Q: What is the target, and where does the binder sit?

A: It is a BetI-type transcriptional repressor C-terminal domain-containing protein from Actinomycetes, possibly just one domain. The site is a largely hydrophobic helical surface with some charged residues. Every structure and outcome here is a computed prediction, untested by experiment.

Q: The target sequence is: MLPLRPDARATSRMNAAYVLEAMHDPTLQRQVGIGLREGRAMVGRLIRQALEDGHMPADRDPDIETDLILALTGFATLIELDVVEPQAALAAIDQHLDRLFRPAA

The starting nanobody, numbered sequentially along its chain, is: QVQLVESGGGLVQPGGSLRLSCAASRSIFSFIVHGWYRQAPGKERESVASHLDGRPIAYADSVKGRFTISRDNAKNTVYLQMNSLKPEDTAVYYCTTFNFLGGELSWGQGTQVTVSS

Predicted structure:
Amino acid sequence: MLPLRPDARATSRMNAAYVLEAMHDPTLQRQVGIGLREGRAMVGRLIRQALEDGHMPADRDPDIETDLILALTGFATLIELDVVEPQAALAAIDQHLDRLFRPAA
Amino acid sequence: QVQLVESGGGLVQPGGSLRLSCAASRSIFSFIVHGWYRQAPGKERESVASHLDGRPIAYADSVKGRFTISRDNAKNTVYLQMNSLKPEDTAVYYCTTFNFLGGELSWGQGTQVTVSS
Repeated sequence: MLPLRPDARATSRMNAAYVLEAMHDPTLQRQVGIGLREGRAMVGRLIRQALEDGHMPADRDPDIETDLILALTGFATLIELDVVEPQAALAAIDQHLDRLFRPAA
Repeated sequence: QVQLVESGGGLVQPGGSLRLSCAASRSIFSFIVHGWYRQAPGKERESVASHLDGRPIAYADSVKGRFTISRDNAKNTVYLQMNSLKPEDTAVYYCTTFNFLGGELSWGQGTQVTVSS
């Protein structure tokens, strides 16, 4: 078995439930917000470095691209509500990242 | 939630090589940023190398051409191959992951790399 596929679906459902629960619990809301802000900073540093290194088109706004990547967390809700299949969410994310980043060469 | 365990650090002479490993306690899959950071004595922690969804997208200028980040999904492990090591590479190296779907940011405990004659 390729464990990543079963684990990916289980992880997606667990993460979606965690985010949805946080919307209604102030303590959990704070924990999720801390993690997302730290993750946003990490993604932002990666995006700016990739832009400086020529791995993205020079006309991209790093703050916008960072926030578009963070918006991918929204798939957790769509998966939990059975609006989007987990594999379809993974395919959409994969295609977006392939379009965003140029090969290192 | 996910636990990260770094290994592969140690003492090496200038010009030498080390391969750091970061084993994850559960599946690593395409929504995850993997990174290696380092902190030298008296300095701030700095990003060294990063994947986004398994795509290497960033290296610090000081390590380009010498360090390579990679991933083995079957082993839930991320690697940092460090070649042509210099004394200024001496630091504690940390593995980190960020899972987009839960906003979960995790750090390992660090592994010491010392480059000295």

What do the binder mutations F29L and Y59D do in round 1?

A: Predicted affinity falls, so the start remains the working design. In CDR1, F29 rests against target A8 and T11, whereas leucine finds no steady partner. Binder S27 also loses its hydrogen bond to target D7, and binder F31 leaves target I93. Position 59 in CDR2 only grazes target Q49 either way. The loosened CDR1 may be responsible, but neither mutation is tested alone.

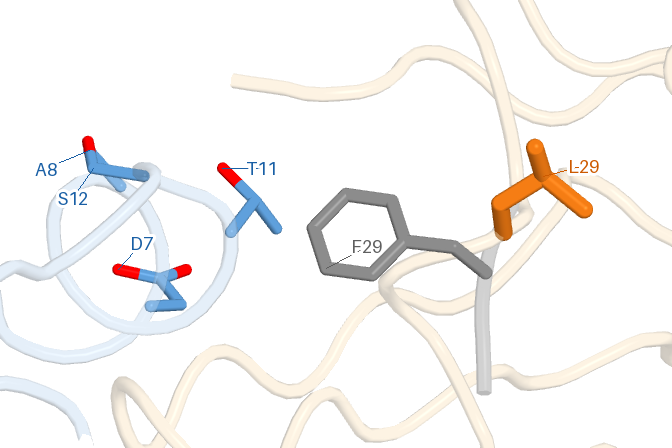
F29L is shown with the old side chain gray, the new one orange, and target D7, A8, T11 and S12 blue. These views use one predicted model apiece and draw its polar contacts as dashes; the text counts only contacts that most of the models share.

Q: What about S30N with V33S in round 2?

A: This is a poorer predicted binder and is dropped. Position 30 in CDR1 has no steady target contact before or after. V33 lies against target M42 and L46, which serine hardly reaches. A small hydroxyl group is plausibly a poor substitute for valine on that greasy patch.

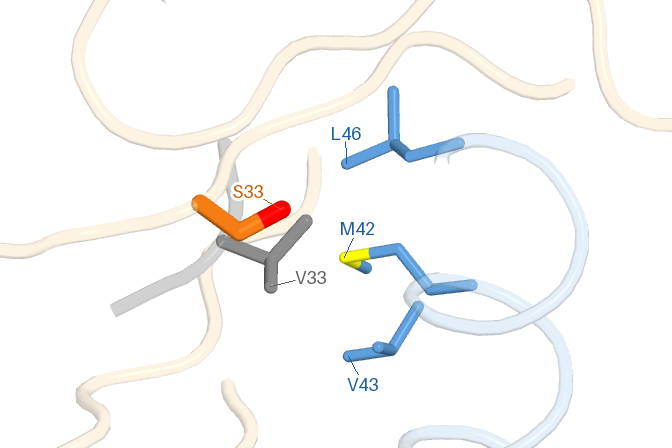
V33S appears beside target M42, V43 and L46.

Q: Round 3 pairs F29V with R55Y. What happens?

A: Predicted affinity rises, and both mutations enter the working design. In CDR2, R55 touches target L97 and forms a salt bridge with target D98. Tyrosine instead hydrogen-bonds to the target's D53 and H55 and leans on that histidine. Binder position 29 trades target A8 and T11 for R5, while framework Y37 gains a hydrogen bond to target E38.

The binder's own D53 also stops sitting near the like-charged target D94. Both the new bonds and the relieved repulsion could contribute, and the credit cannot be divided between the mutations.

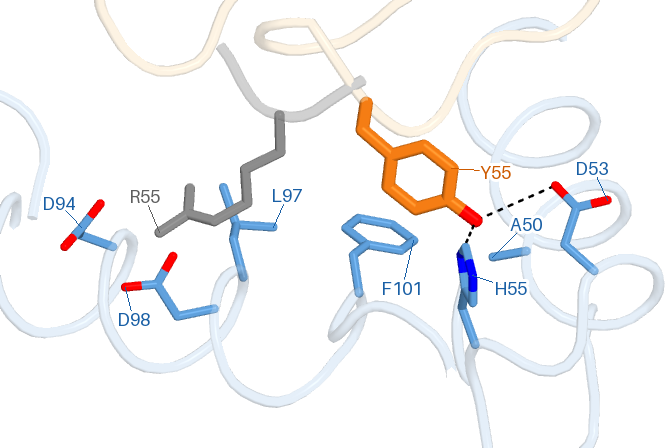
R55Y is drawn among target D53, H55, D94, L97, D98 and F101.

Q: How do L52I and F98E fare in round 4?

A: They underperform badly in silico and are discarded. In the working design, L52 of CDR2 touches target L97, and F98 of CDR3 nestles among target L36, G39, V43 and L70. The variant cannot be placed reliably, so its contacts are unknown. Burying a carboxylate in that nonpolar pocket is probably costly, though L52I may contribute.

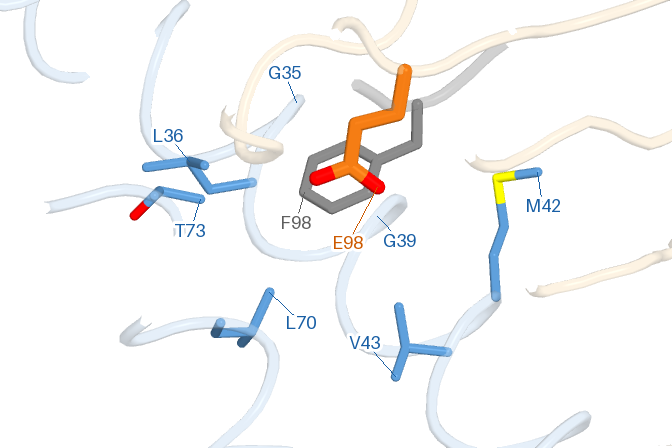
F98E is overlaid on the earlier design's pose, near target L36, G39, V43 and L70.

Q: And L105F alone, in round 5?

A: Predicted affinity is essentially unchanged, so leucine stays. This CDR3 residue lies along target G35 and E38, and phenylalanine extends the contact to G39 and M42. Meanwhile binder R26 leaves target M14, and binder Y37 no longer presses against target E38. The gains and losses may cancel.

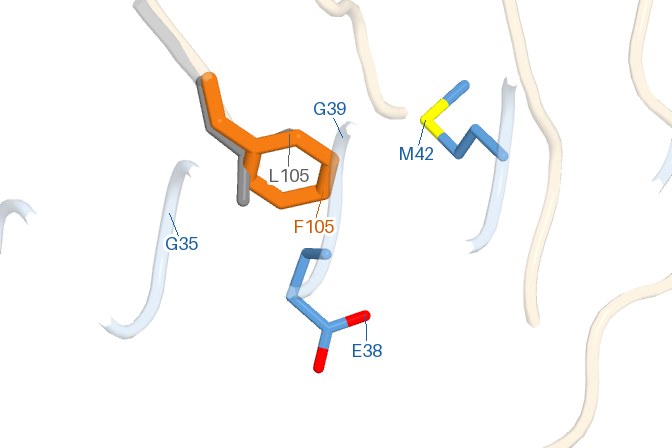
L105F is shown with target G35, E38, G39 and M42.

Q: What does F98T do in round 6?

A: Predicted affinity falls sharply, and F98 is retained. Threonine touches target M42 but gives up the ring's contacts with L36, G39, V43 and L70. The backbone hydrogen bond between binder F100 and target T73 disappears too. This lone mutation suggests that the ring both fills the pocket and holds the neighbouring loop in place.

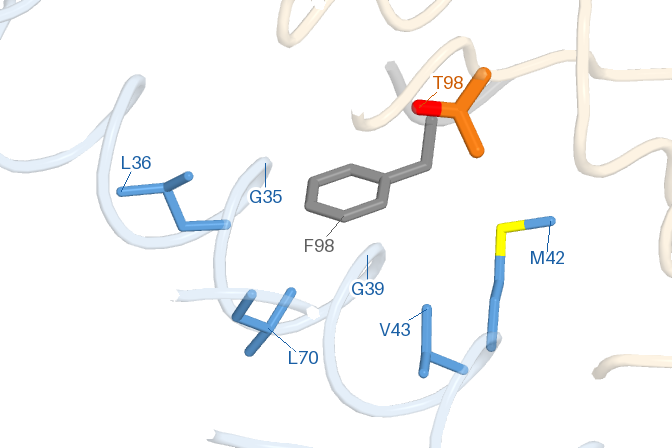
F98T appears among target L36, G39, M42, V43 and L70.

Q: Round 7 brings S27D. What is the result?

A: Predicted affinity holds about level, and the mutation is not kept. In the working design, S27 of CDR1 hydrogen-bonds to target R5. Aspartate forms no salt bridge with that arginine and merely brushes target D7.

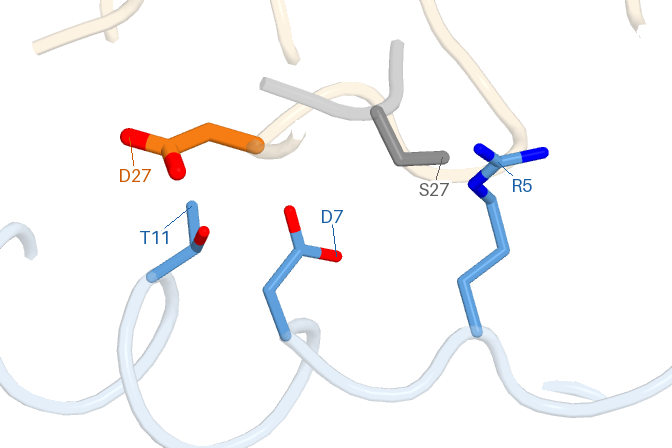
S27D is drawn near target R5, D7 and T11.

Q: And S27T in round 8?

A: It performs about the same in silico, so serine stays. Threonine loses the bond to target R5 and has no steady contact, while binder R26 leaves target M14. Both replacements suggest that this hydrogen bond is worth little, perhaps because water satisfies it equally well.

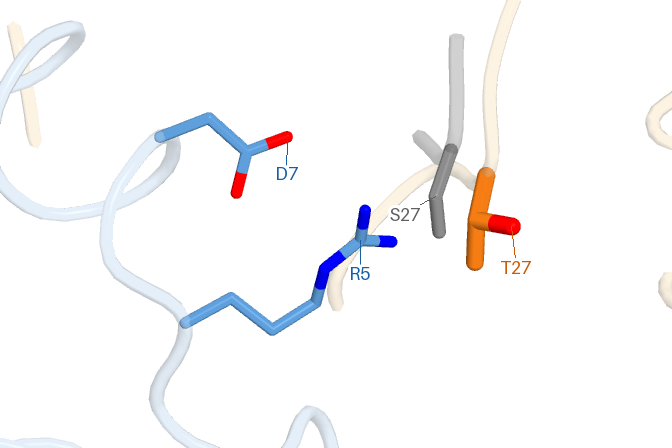
S27T is shown beside target R5 and D7.

Q: What comes of F100L in round 9?

A: It gives a better predicted binder, which becomes the working design. F100 in CDR3 contacts target V43, I69 and L97. Leucine keeps only I69, along with the backbone hydrogen bond to target T73. Elsewhere, binder S50 regains target L46, and binder Y55 switches from the target's D53 and H55 to resting on L97 and hydrogen-bonding with D98. A smaller hydrophobic side chain may let CDR2 settle more comfortably, even though it touches less of the target itself.

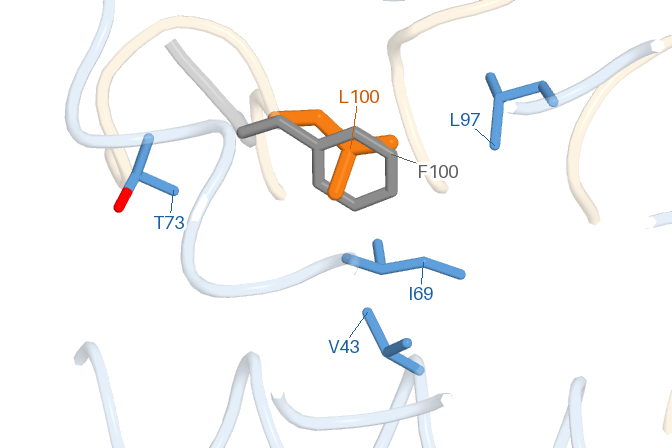
F100L appears with target V43, I69, T73 and L97.

Q: Round 10 combines P56M and L100D. How does that go?

A: Predicted affinity decreases steeply, and neither is kept. In CDR2, P56 touches target A50 and F101, and methionine adds target Q49 and H55. Binder D100 retains the backbone bond to target T73 and forms a salt bridge with target R5, but abandons I69. The salt bridge may not repay the cost of replacing a hydrophobic contact with a charge, although methionine could share the blame.

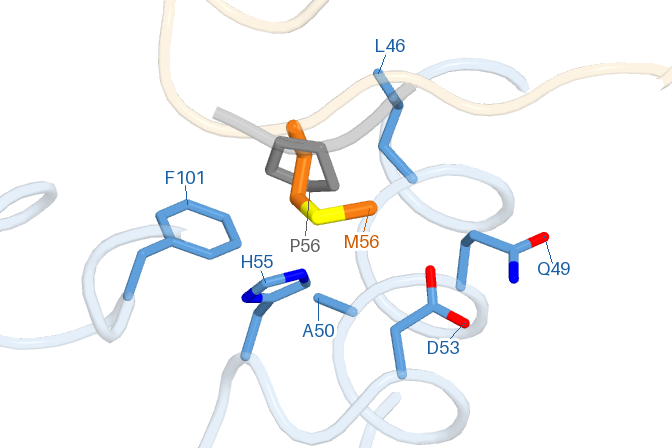
P56M is drawn among target Q49, A50, H55 and F101.

Q: What about Y55R with G102A in round 11?

A: The pair is expected to hurt, so the working design stands. Y55 lies against target L97 and F101 and hydrogen-bonds to D98, whereas arginine only skims F101. In CDR3, G102 lightly touches target N15, T73 and A76, and alanine sits more firmly on N15. Losing the tyrosine's contacts seems the likelier cause, but replacing glycine may also restrict the loop.

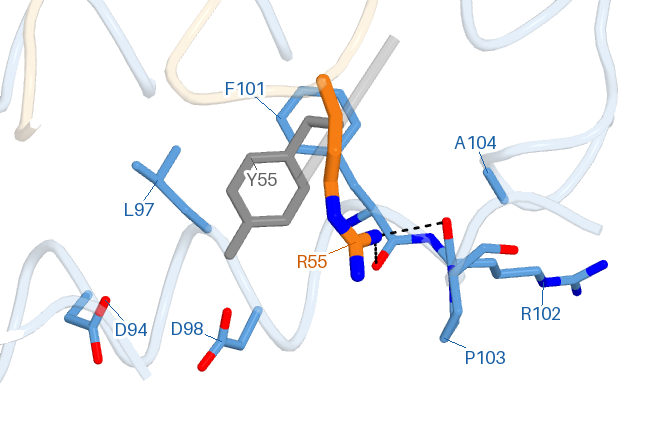
Y55R is shown near target D94, L97, D98 and F101.

Q: What does E104V do in round 12?

A: Predicted affinity hardly moves, and glutamate stays. Valine turns a glancing CDR3 contact with target N15 into a closer one. Binder Y55 exchanges target L97 and D98 for target H55, so the interface seems to rearrange without net benefit.

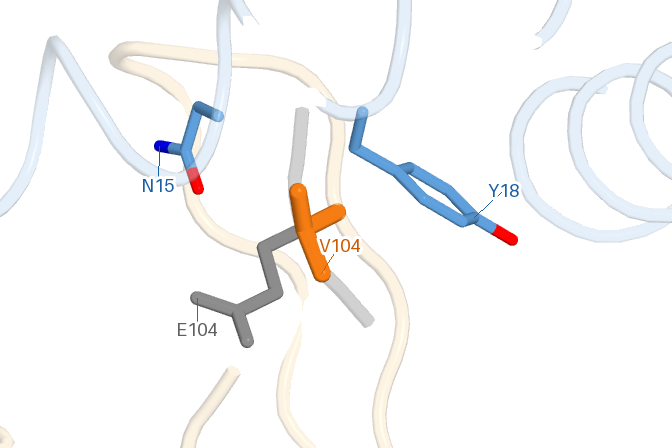
E104V appears beside target N15 and Y18.

Q: Round 13 has V33F and Y55L. What follows?

A: The result is a much poorer predicted binder, and both are dropped. Phenylalanine touches target M42 and L46, as valine does. Leucine contacts target A50, H55 and F101, but leaves L97 and cannot make tyrosine's hydrogen bond to D98. The whole binder shifts, separating its Y37 from target E38 and its F31 from target L90. Extra bulk at position 33, the missing tyrosine, or both could cause this.

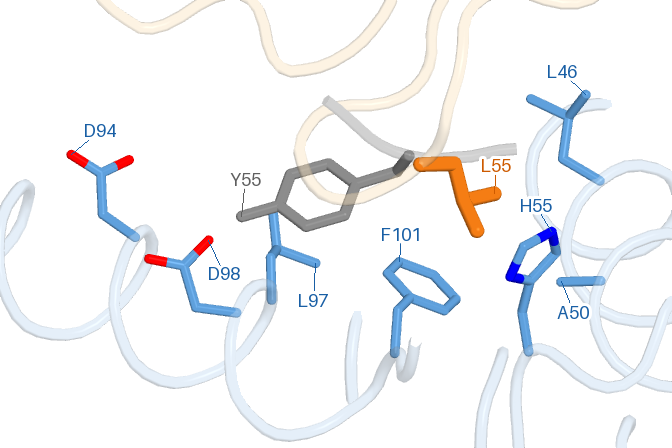
Y55L is drawn with target A50, H55, L97, D98 and F101.

Q: Round 14 returns to L105F, now alongside L100. How does it compare?

A: It is again about neutral in silico and is not adopted. The ring adds target M42 to leucine's G35 and E38 contacts, but binder F98 loses that methionine and binder Y37 loses target E38. The larger side chain appears to gain at its neighbours' expense.

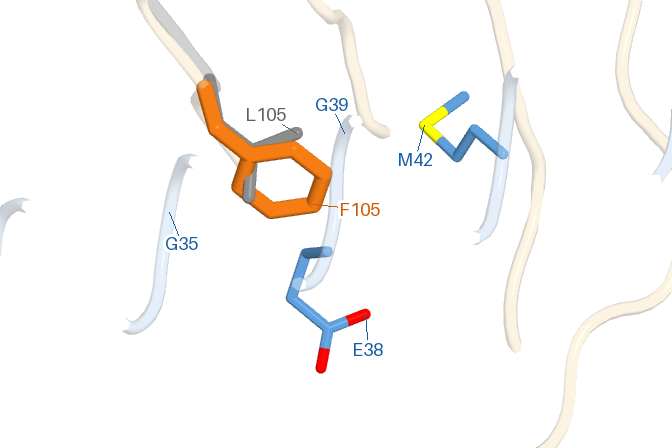
L105F appears against target G35, E38, G39 and M42.

Q: What happens with A58N and L100Y in round 15?

A: Predicted affinity falls a long way, leaving the working design as it is. A58 in CDR2 fits against target R45, L46 and Q49, and binder L100 against target I69. No dependable pose emerges for the variant, so contacts cannot explain the result. Both replacements are larger and more polar, and either might fit poorly.

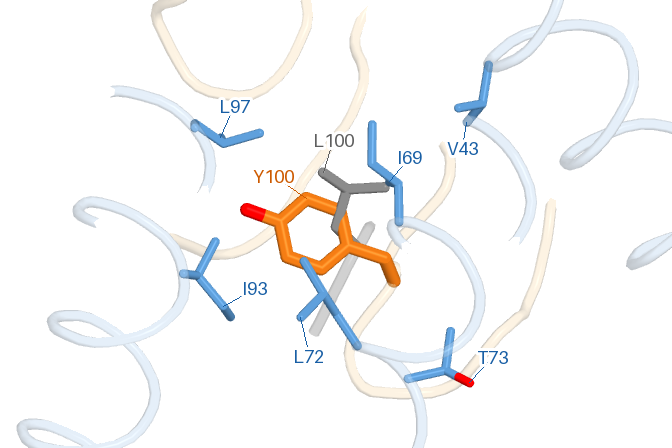
L100Y is shown among target V43, I69, L72, T73, I93 and L97.

Q: And V29W with P56A in round 16?

A: This variant outperforms the working design in silico and replaces it. V29 only grazes target R5, while tryptophan rests on target T11. Alanine keeps proline's contact with target F101 and exchanges target A50 for L46. Binder Y55 adds a hydrogen bond to target D94 and closer contact with D98. The large ring may seat CDR1 better, and removing proline may let CDR2 adjust, but their effects are not separated.

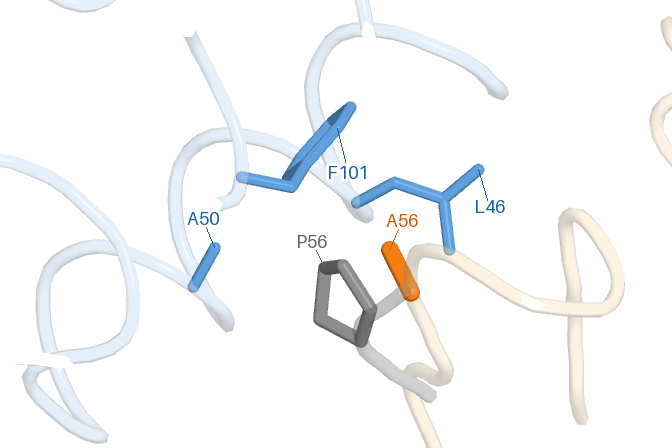
P56A is drawn beside target L46, A50 and F101.

Q: What does I28A do in round 17?

A: Predicted affinity stays much the same, so isoleucine remains. I28 in CDR1 has no steady target partner, and alanine scarcely reaches target R5. Binder S30 picks up target L2, apparently to little effect.

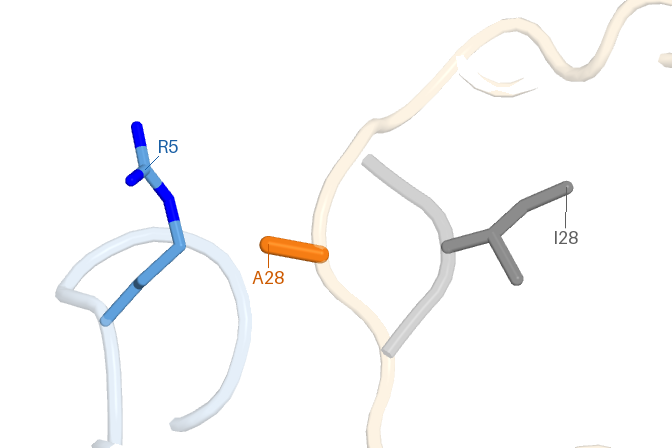
I28A is shown near target R5, with the old binder overlaid on the new pose.

Q: How about Y59S and E104P in round 18?

A: Predicted affinity decreases, and neither is carried forward. Binder position 59 just brushes target Q49 either way, while position 104 swaps a faint touch on target N15 for contact with target Y18. These contacts do not explain the decline. Proline might strain CDR3, or Y59 might support the nanobody's own structure.

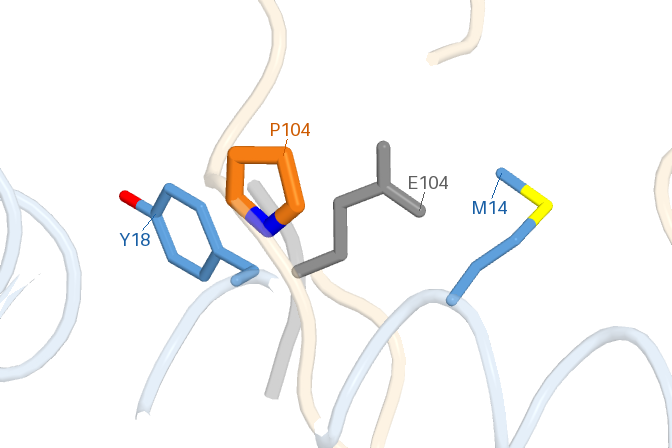
E104P appears with target M14 and Y18.

Q: Which design is best overall?

A: The working design from round 16 is a far better predicted binder than the start, differing by F29W, R55Y, P56A and F100L, and its interface is modelled with confidence.

Its sequence is: QVQLVESGGGLVQPGGSLRLSCAASRSIWSFIVHGWYRQAPGKERESVASHLDGYAIAYADSVKGRFTISRDNAKNTVYLQMNSLKPEDTAVYYCTTFNLLGGELSWGQGTQVTVSS

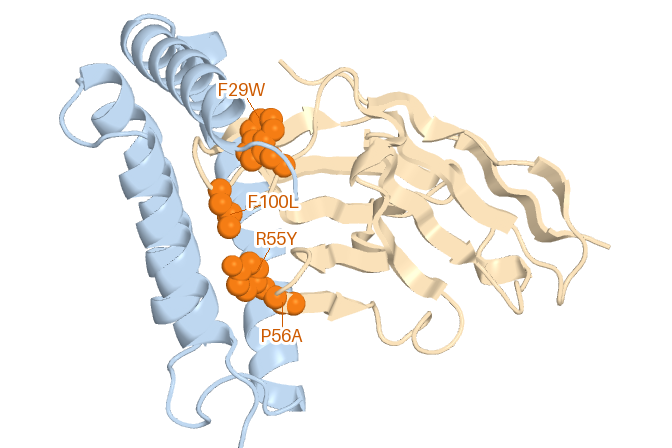
The whole final complex shows the target in pale blue and the binder in pale orange, with side chains that differ from the start as orange spheres.

Q: What does this target want from a binder?

A: The predictions favor hydrophobic side chains of well-matched size in CDR3. Single mutations give the clearest evidence: an aromatic F98 among target L36, G39, V43 and L70, and leucine rather than phenylalanine at binder position 100, against target I69 with its backbone bonded to target T73.

Paired mutations give more tentative support to a compact V33 on target M42 and L46, small alanines at binder positions 56 and 58, and W29 on target T11. They also favor Y55, which combines a ring against target L97 and F101 with hydrogen bonds to target D94 and D98. The unmutated binder F31 and Y37 complete much of the modelled interface, the first around target L90 and I93 and the second bonded to target E38 and R45.

The predictions argue against charged or polar replacements at binder positions 98 and, less certainly, 100, and suggest caution about shrinking or enlarging V33 or replacing Y59. The single mutations at binder positions 27, 28, 104 and 105 make little difference, even when they add contact with the target.